Engineer: The target is an HpcH/HpaI aldolase/citrate lyase domain-containing protein from unclassified Betaproteobacteria.

Target sequence: MNKVKQKLAAGKVVTMFNPDFASPRLVEYIAGFGLDVSFIDAERMSYDFERIEEMTRAAHLAGIASVARPWLNDPGLITRYFDCGIDGIMAPHVEDAAAARSMIDIVRYARPRDHAEKIVIIMAETPGAIERLDEIVAVPGIDVINIGVNDVALALGFPGQPEHPEVVKLVDQAIARILKGGKTVGLNVLTNWEERMPSFIAKGVRWLNVHVNTFIARGARQYTDLLNRCTT

Starting minibinder: SINEAFHEVFEILERLADEEMIKELQKIVKEAQKVPDDDDEEKKKIRKKFRKVAKEALKQWGSYSPYIRRVLERILKM

In silico complex, binder last:
């Protein structure tokens, strides 16, 4: 974890990957391409504690950090996740400063001797959270504020349209507010990361999330497109 | 709501990196945004198009995980 925080303090970009499969071997393989953090998304996938530990051991063997997103911001659950060896937590659905402070308290309780070395990521994913963003940003102990662009797009009436001008405007304003508060901005590059990554970095984003499926699908599609051209 | 159903399918397709279906669904959502609230016939046409995308996604990706299969099947019953 200190390597990841040091990288952020140096103004460098950290990239976190969701392996999309609960496979420790896949985590080791992908880490070899130079990504920084393996993401265990227990909000969207079924992970038991033993699998979280196995995924985390694979990340550590490969020299990278492990971060988990719980399905519930519950002290007992998060304590058990830290007992599995994770280096950080991504808290979903943080709506205000009180919820952000509660998450900091949970991490401190779970890791009384080394909580300062753990990565704390807060999801800001609704118009309400964006409205109260300045107070959330001000909470000590937060490393990264991740904007849930697709959830914001849904709430603005533009599901699946993160490039809609109204969505872009709100997200750009949120980026500026987080940076002014001295925190790192996190965003998901989604399926069109070739266009999104340069734009996000130019705007000051320093934490990028990616799905491994985007790597696999791109390679597979390129291969089959060439095959089809060669056989017709 | 239909917007929430759209969102759920986008989340699935983005996880699966299915760019072609994402673009197809985006077109349907943009068409839906132009439909007046009281135009029941046009709403039915939109739902038919959406169900077609959900069926395609289920055929191609339904075995990817039990969760994705169950979500797509629930949407088809709407």

Analyst: The structures are computed, and every effect on binding comes from calculation rather than experiment.

Engineer: What does N3Y+A17F+Q26R do? Binder N3 rests on target P159, loop residue A17 on target N213 and T214, and Q26 hydrogen-bonds to the target's G160 backbone.

Analyst: It is predicted to bind far worse, so the start remains the working design. Y3 and R26 keep the old contacts, while F17 spreads over target T191, T214, A217 and R218. Binder E19 loses target T191, so the ring may crowd its neighbour.

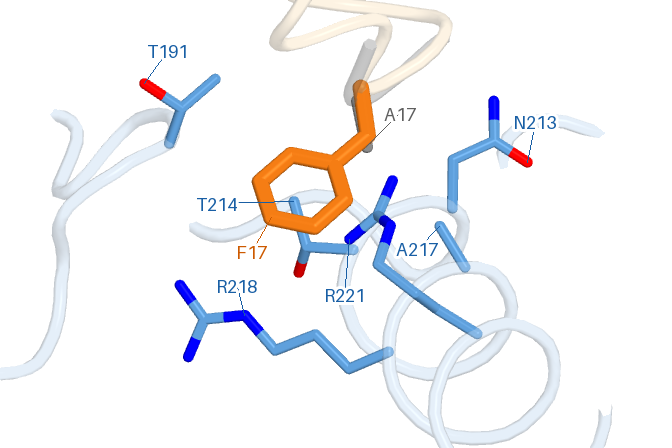
A17F near target T191, T214, A217 and R218, with the old side chain gray, the new one orange and target residues blue. The close-ups each come from a single predicted structure, whose polar contacts are dashed; some don't hold up in repeat predictions, and the text doesn't count them.

Engineer: And E4D+E11K+K30I? E4 grazes target L154, E11 hydrogen-bonds to target N150, and K30 lies against target Q161.

Analyst: Predicted binding is about the same, and none is kept. D4 and I30 make only glancing contact. K11 loses the hydrogen bond and brings positive charge near target R44, so the contacts don't explain this tolerance.

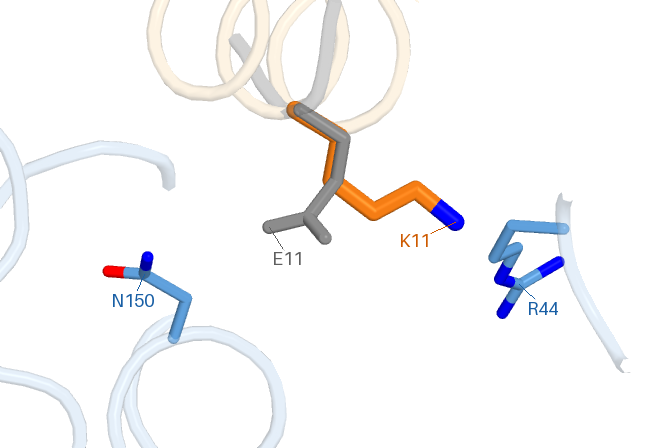
E11K with target R44 and N150.

Engineer: In E14K+E19M+Y64F, the two glutamates start against target L190 and T191. Y64, in helix 3, touches target F21 and hydrogen-bonds to N213 and the D20 backbone.

Analyst: This is predicted to impair binding and is dropped. K14 and M19 keep their packing, but F64, lacking a hydroxyl, loses both hydrogen bonds. That, or removing two negative charges, may be the cost.

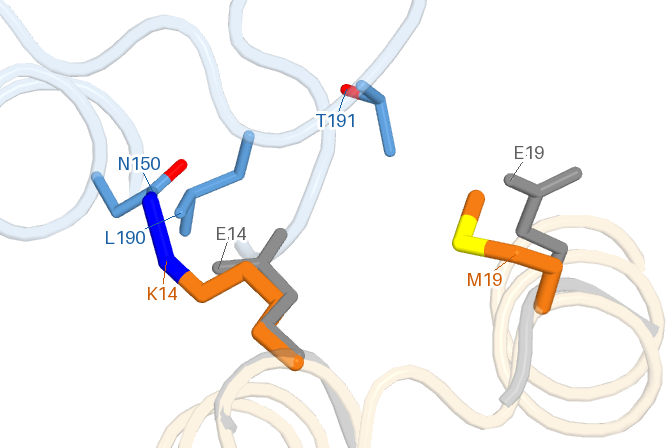
E14K and E19M with target N150, L190 and T191.

Engineer: What about F6I+F10Y+K59R? Both helix 1 phenylalanines lean on target P159, F10 also on G160. K59 has no lasting target contact.

Analyst: It is predicted to bind better and becomes the working design. I6 stays on target P159, Y10 covers N150, G160 and P162, and R59 remains uninvolved. The pair may fit this target loop more closely, though helix 2 gives up some contacts and no substitution is isolated.

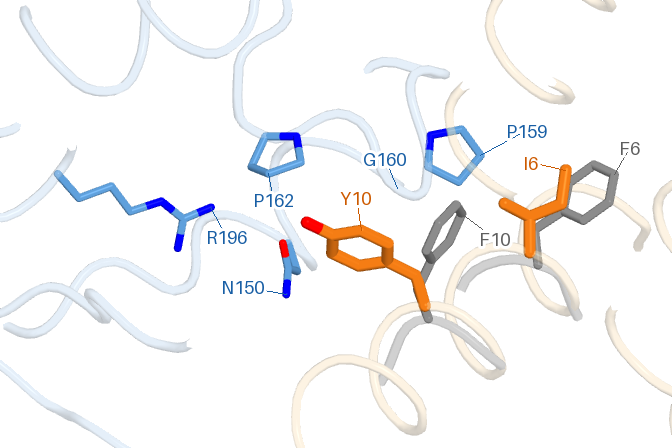
F10Y and F6I with target N150, P159, G160 and P162.

Engineer: How does E11Q+A17T+E19Y compare? E11 now has a salt bridge to target R44 and a hydrogen bond to N150. A17 touches target N213 and T214, while E19 touches T191 and pairs with R218.

Analyst: The design is predicted to bind worse and is set aside. T17 gains hydrogen bonds to target T214 and R221, but Q11 merely touches N150 and Y19 loses steady contact. The two missing salt bridges probably outweigh the gains.

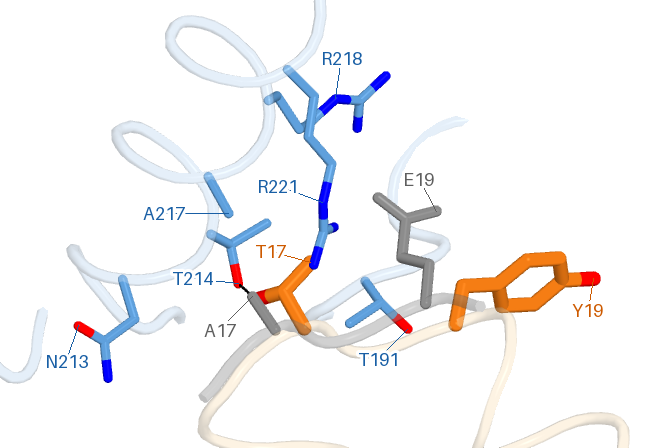
A17T and E19Y with target T191, T214, R218 and R221.

Engineer: Take Y10F+E11F+E14S. Y10 covers target N150, G160 and P162, E11 pairs with R44, and E14 hydrogen-bonds to N150 and touches L190.

Analyst: These are predicted to impair binding and are not kept. F10 packs as tyrosine does, F11 lies on target R44 without a countercharge, and S14 only brushes T191. Losing the glutamates' polar contacts seems the likelier cause.

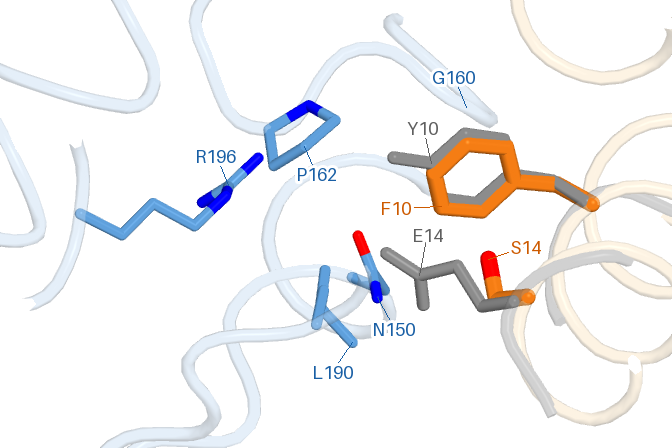
Y10F and E14S with target N150, G160, P162 and L190.

Engineer: What happens with Y10R+E11D+Y64F? They replace the ring on target P162, the partner of target R44, and the tyrosine bonded to target D20 and N213.

Analyst: Binding is predicted to be much worse, so the working design stands. R10 pairs with target E163 but approaches the positive R196. D11 seems too short to hold target R44, and F64 loses steady contact altogether.

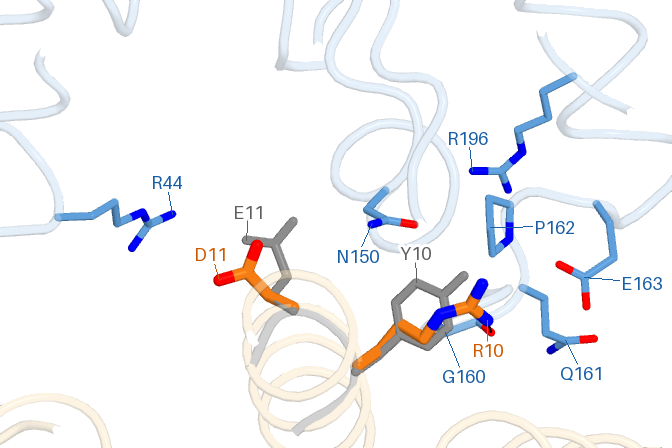
Y10R and E11D with target R44, P162, E163 and R196.

Engineer: And Y10R+R15K+E19D? Besides Y10's packing, this involves R15, which touches target M45 and H211 and hydrogen-bonds to the R44 backbone, and E19, paired with target R218.

Analyst: It is predicted to bind worse and is discarded. K15 pairs with target D20, but the shorter D19 bonds to T191 and loses R218. As in the previous design, R10 bonds to the target's G160 backbone while binder Q26 lets go, suggesting competition for it.

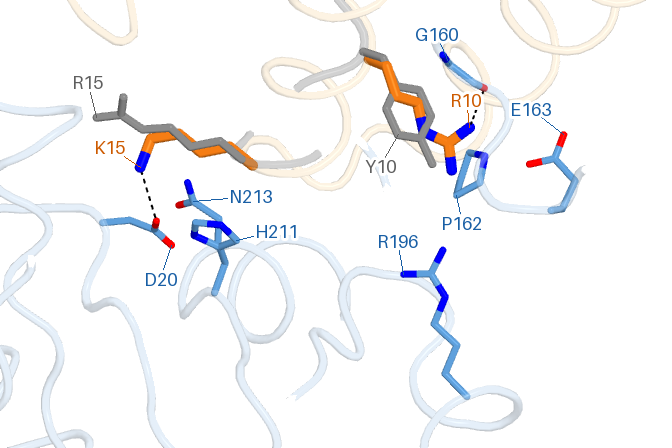
Y10R and R15K with target D20, G160, E163 and H211.

Engineer: E24Q+D38G+E42A changes helix 2, the following loop and helix 3, at positions without steady target contact. Any effect?

Analyst: Predicted binding is essentially unchanged, and they are not adopted. The new residues also stay clear of the target, which probably explains why.

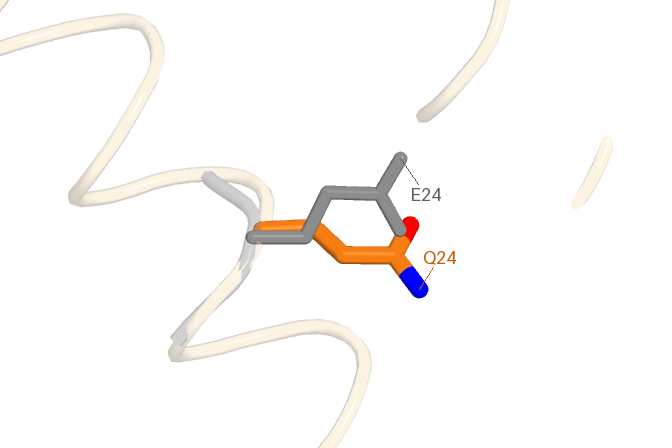
E24Q, with no target residue close enough to draw.

Engineer: How about R15Q+V29A+Q33T? R15 sits on target M45 and H211, its backbone bonded to N213. In helix 2, V29 touches target Q161, and Q33 skims F158, Q161 and H164.

Analyst: The combination is predicted to improve binding and becomes the working design. Q15 retains target H211 and N213 while removing positive charge near R44. A29's backbone and T33 both hydrogen-bond to target Q161, T33 meets F158, and binder K30 regains Q161. Smaller side chains may let helix 2 settle closer, though the credit can't be divided.

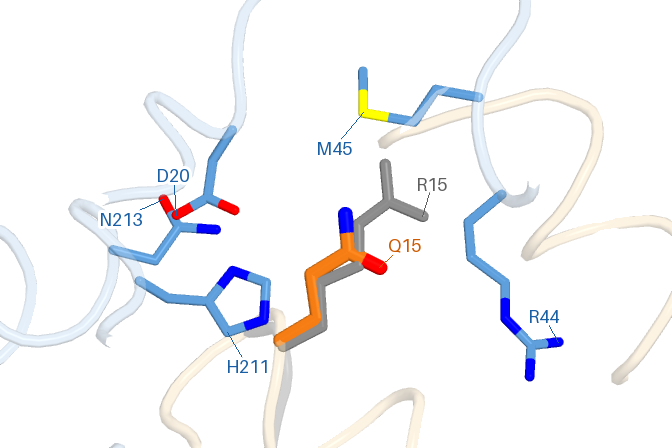
R15Q with target R44, M45, H211 and N213.

Engineer: What of E20D+K30A+V53L? Only K30 has a steady contact, with target Q161.

Analyst: It is predicted to bind about equally well and is not carried forward. Binder D20 gains a salt bridge to target R221, A30 nearly loses Q161, and L53 stays away. As with K30I, the lysine's packing looks dispensable.

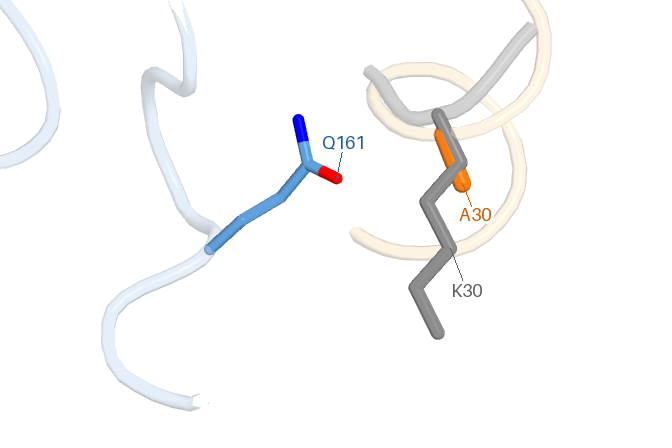
K30A with target Q161.

Engineer: Consider L16M+A17P+A29D. L16 just reaches target N213, A17 rests on N213 and T214, and A29 fits against Q161.

Analyst: These are predicted to impair binding severely, and all are dropped. M16 changes little, P17 adds target T191 and A217, and D29 hydrogen-bonds to Q161. However, binder E19 loses target T191 and R218, and T33 loses F158. Proline may distort the loop, or aspartate may displace helix 2.

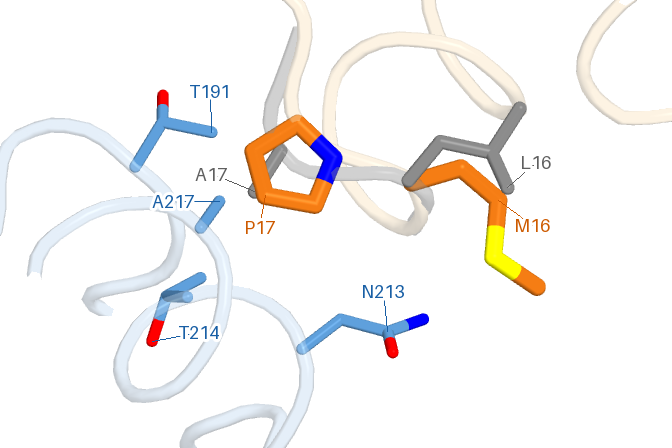
A17P and L16M with target T191, N213, T214 and A217.

Engineer: And I6E+E19F+K30D? I6 lies on target P159, E19 pairs with R218, and K30 touches Q161.

Analyst: That design is predicted to bind far worse and is not retained. E6 puts a charge against the nonpolar target P159, and F19 touches R218 without a salt bridge. D30 loses contact, and binder A29 and T33 lose their hydrogen bonds to target Q161. Any of these could contribute.

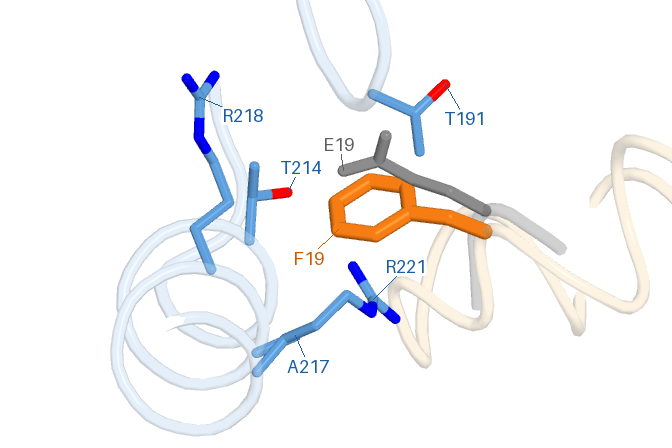
E19F with target T191 and R218.

Engineer: What does I6M+E14W+Q15H give? I6 touches target P159, E14 bonds to N150 beside L190, and Q15 rests on H211.

Analyst: Binding is predicted to be worse, so nothing is kept. M6 and H15 preserve their contacts, while W14 trades its hydrogen bond for packing on target N188, L190 and H211. Its bulk may shift helix 1, since binder Y10 loses target P162 and E11 loses its salt bridge.

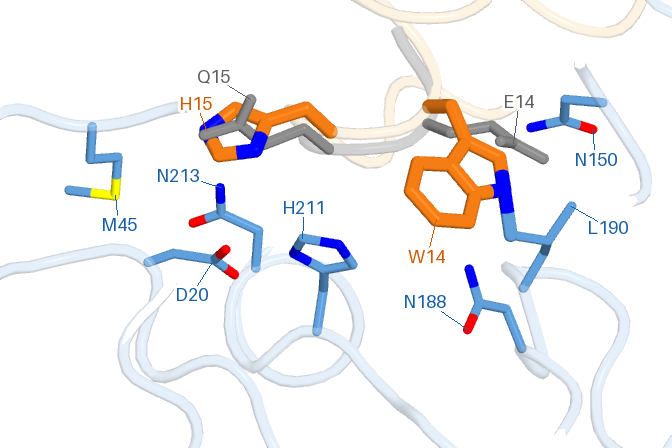
E14W and Q15H with target N150, N188, L190 and H211.

Engineer: How does E11F+A17G+A29R fare? E11 pairs with target R44, A17 sits on N213 and T214, and A29 meets Q161.

Analyst: It is predicted to impair binding greatly, and the working design stays. F11 forfeits the salt bridge and G17 hardly reaches the target. R29 bonds to the target's P159 backbone, but binder K30 loses target Q161 and Y64 loses its bond to N213. The long arginine and flexible glycine may unsettle the fit.

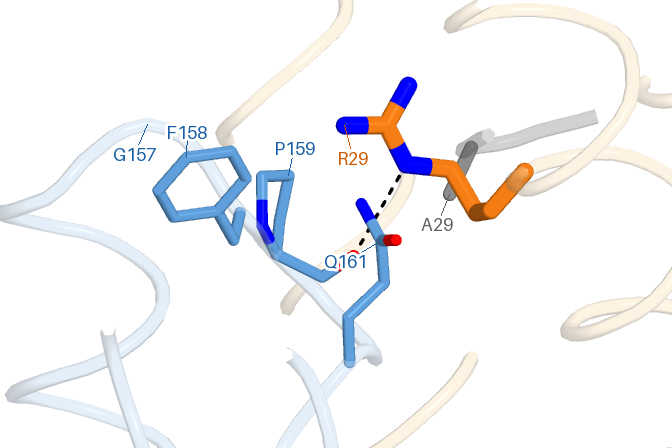
A29R with target P159 and Q161.

Engineer: And I6K+E14R+Q15D? The existing residues contact target P159, N150 and L190, and H211 and N213, respectively.

Analyst: It is predicted to bind much worse and is dropped. D15 gains a salt bridge to target R44, but R14 brings like charge near that arginine and loses N150. K6 puts a charged side chain on target P159. Those mismatches plausibly dominate.

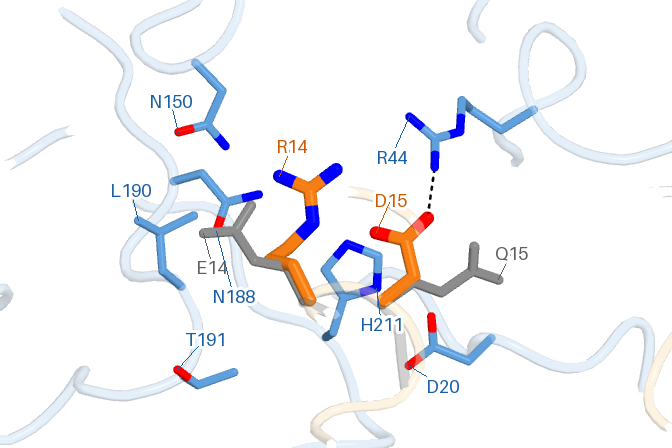
E14R and Q15D with target R44, N150, L190 and H211.

Engineer: Which design is best overall?

Analyst: The one carrying F6I+F10Y+K59R and R15Q+V29A+Q33T. It is predicted to bind better than the start, with a confidently modelled interface.

Final sequence: SINEAIHEVYEILEQLADEEMIKELQKIAKEATKVPDDDDEEKKKIRKKFRKVAKEALRQWGSYSPYIRRVLERILKM

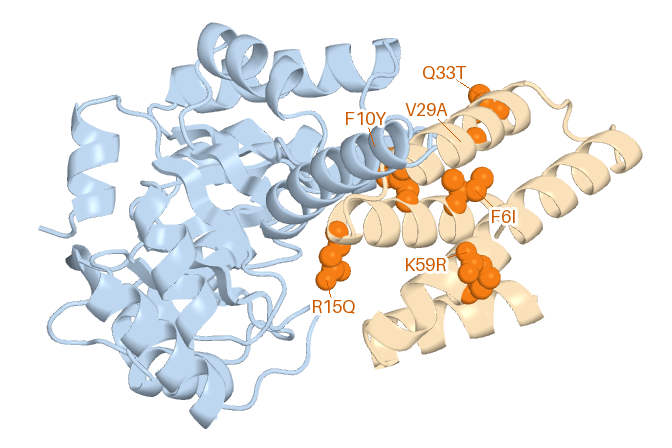
The final complex, with the target pale blue, the binder pale orange and side chains that differ from the start as orange spheres.

Engineer: What does this target want from a binder?

Analyst: Substitutions come in groups, so the preferences are inferred. Along the target loop from F158 to P162, the predictions favor nonpolar I6 and aromatic Y10, with Q26 bonded to the backbone and compact A29 and T33 against target Q161. Binder H7, never varied, hydrogen-bonds to target D151.

They favor glutamates at binder positions 11, 14 and 19, reaching target R44, N150 and R218 respectively, although K11 is tolerated in the starting background. Near target H211 and N213, they favor neutral Q15, small A17, and Y64 with its hydroxyl.

They disfavor charges at binder positions 6 and 29, arginine at 10, positive or bulky residues at 14, shortening E11 or E19 to aspartate, and replacing A17. Extra contacts seem to help little when they displace existing ones.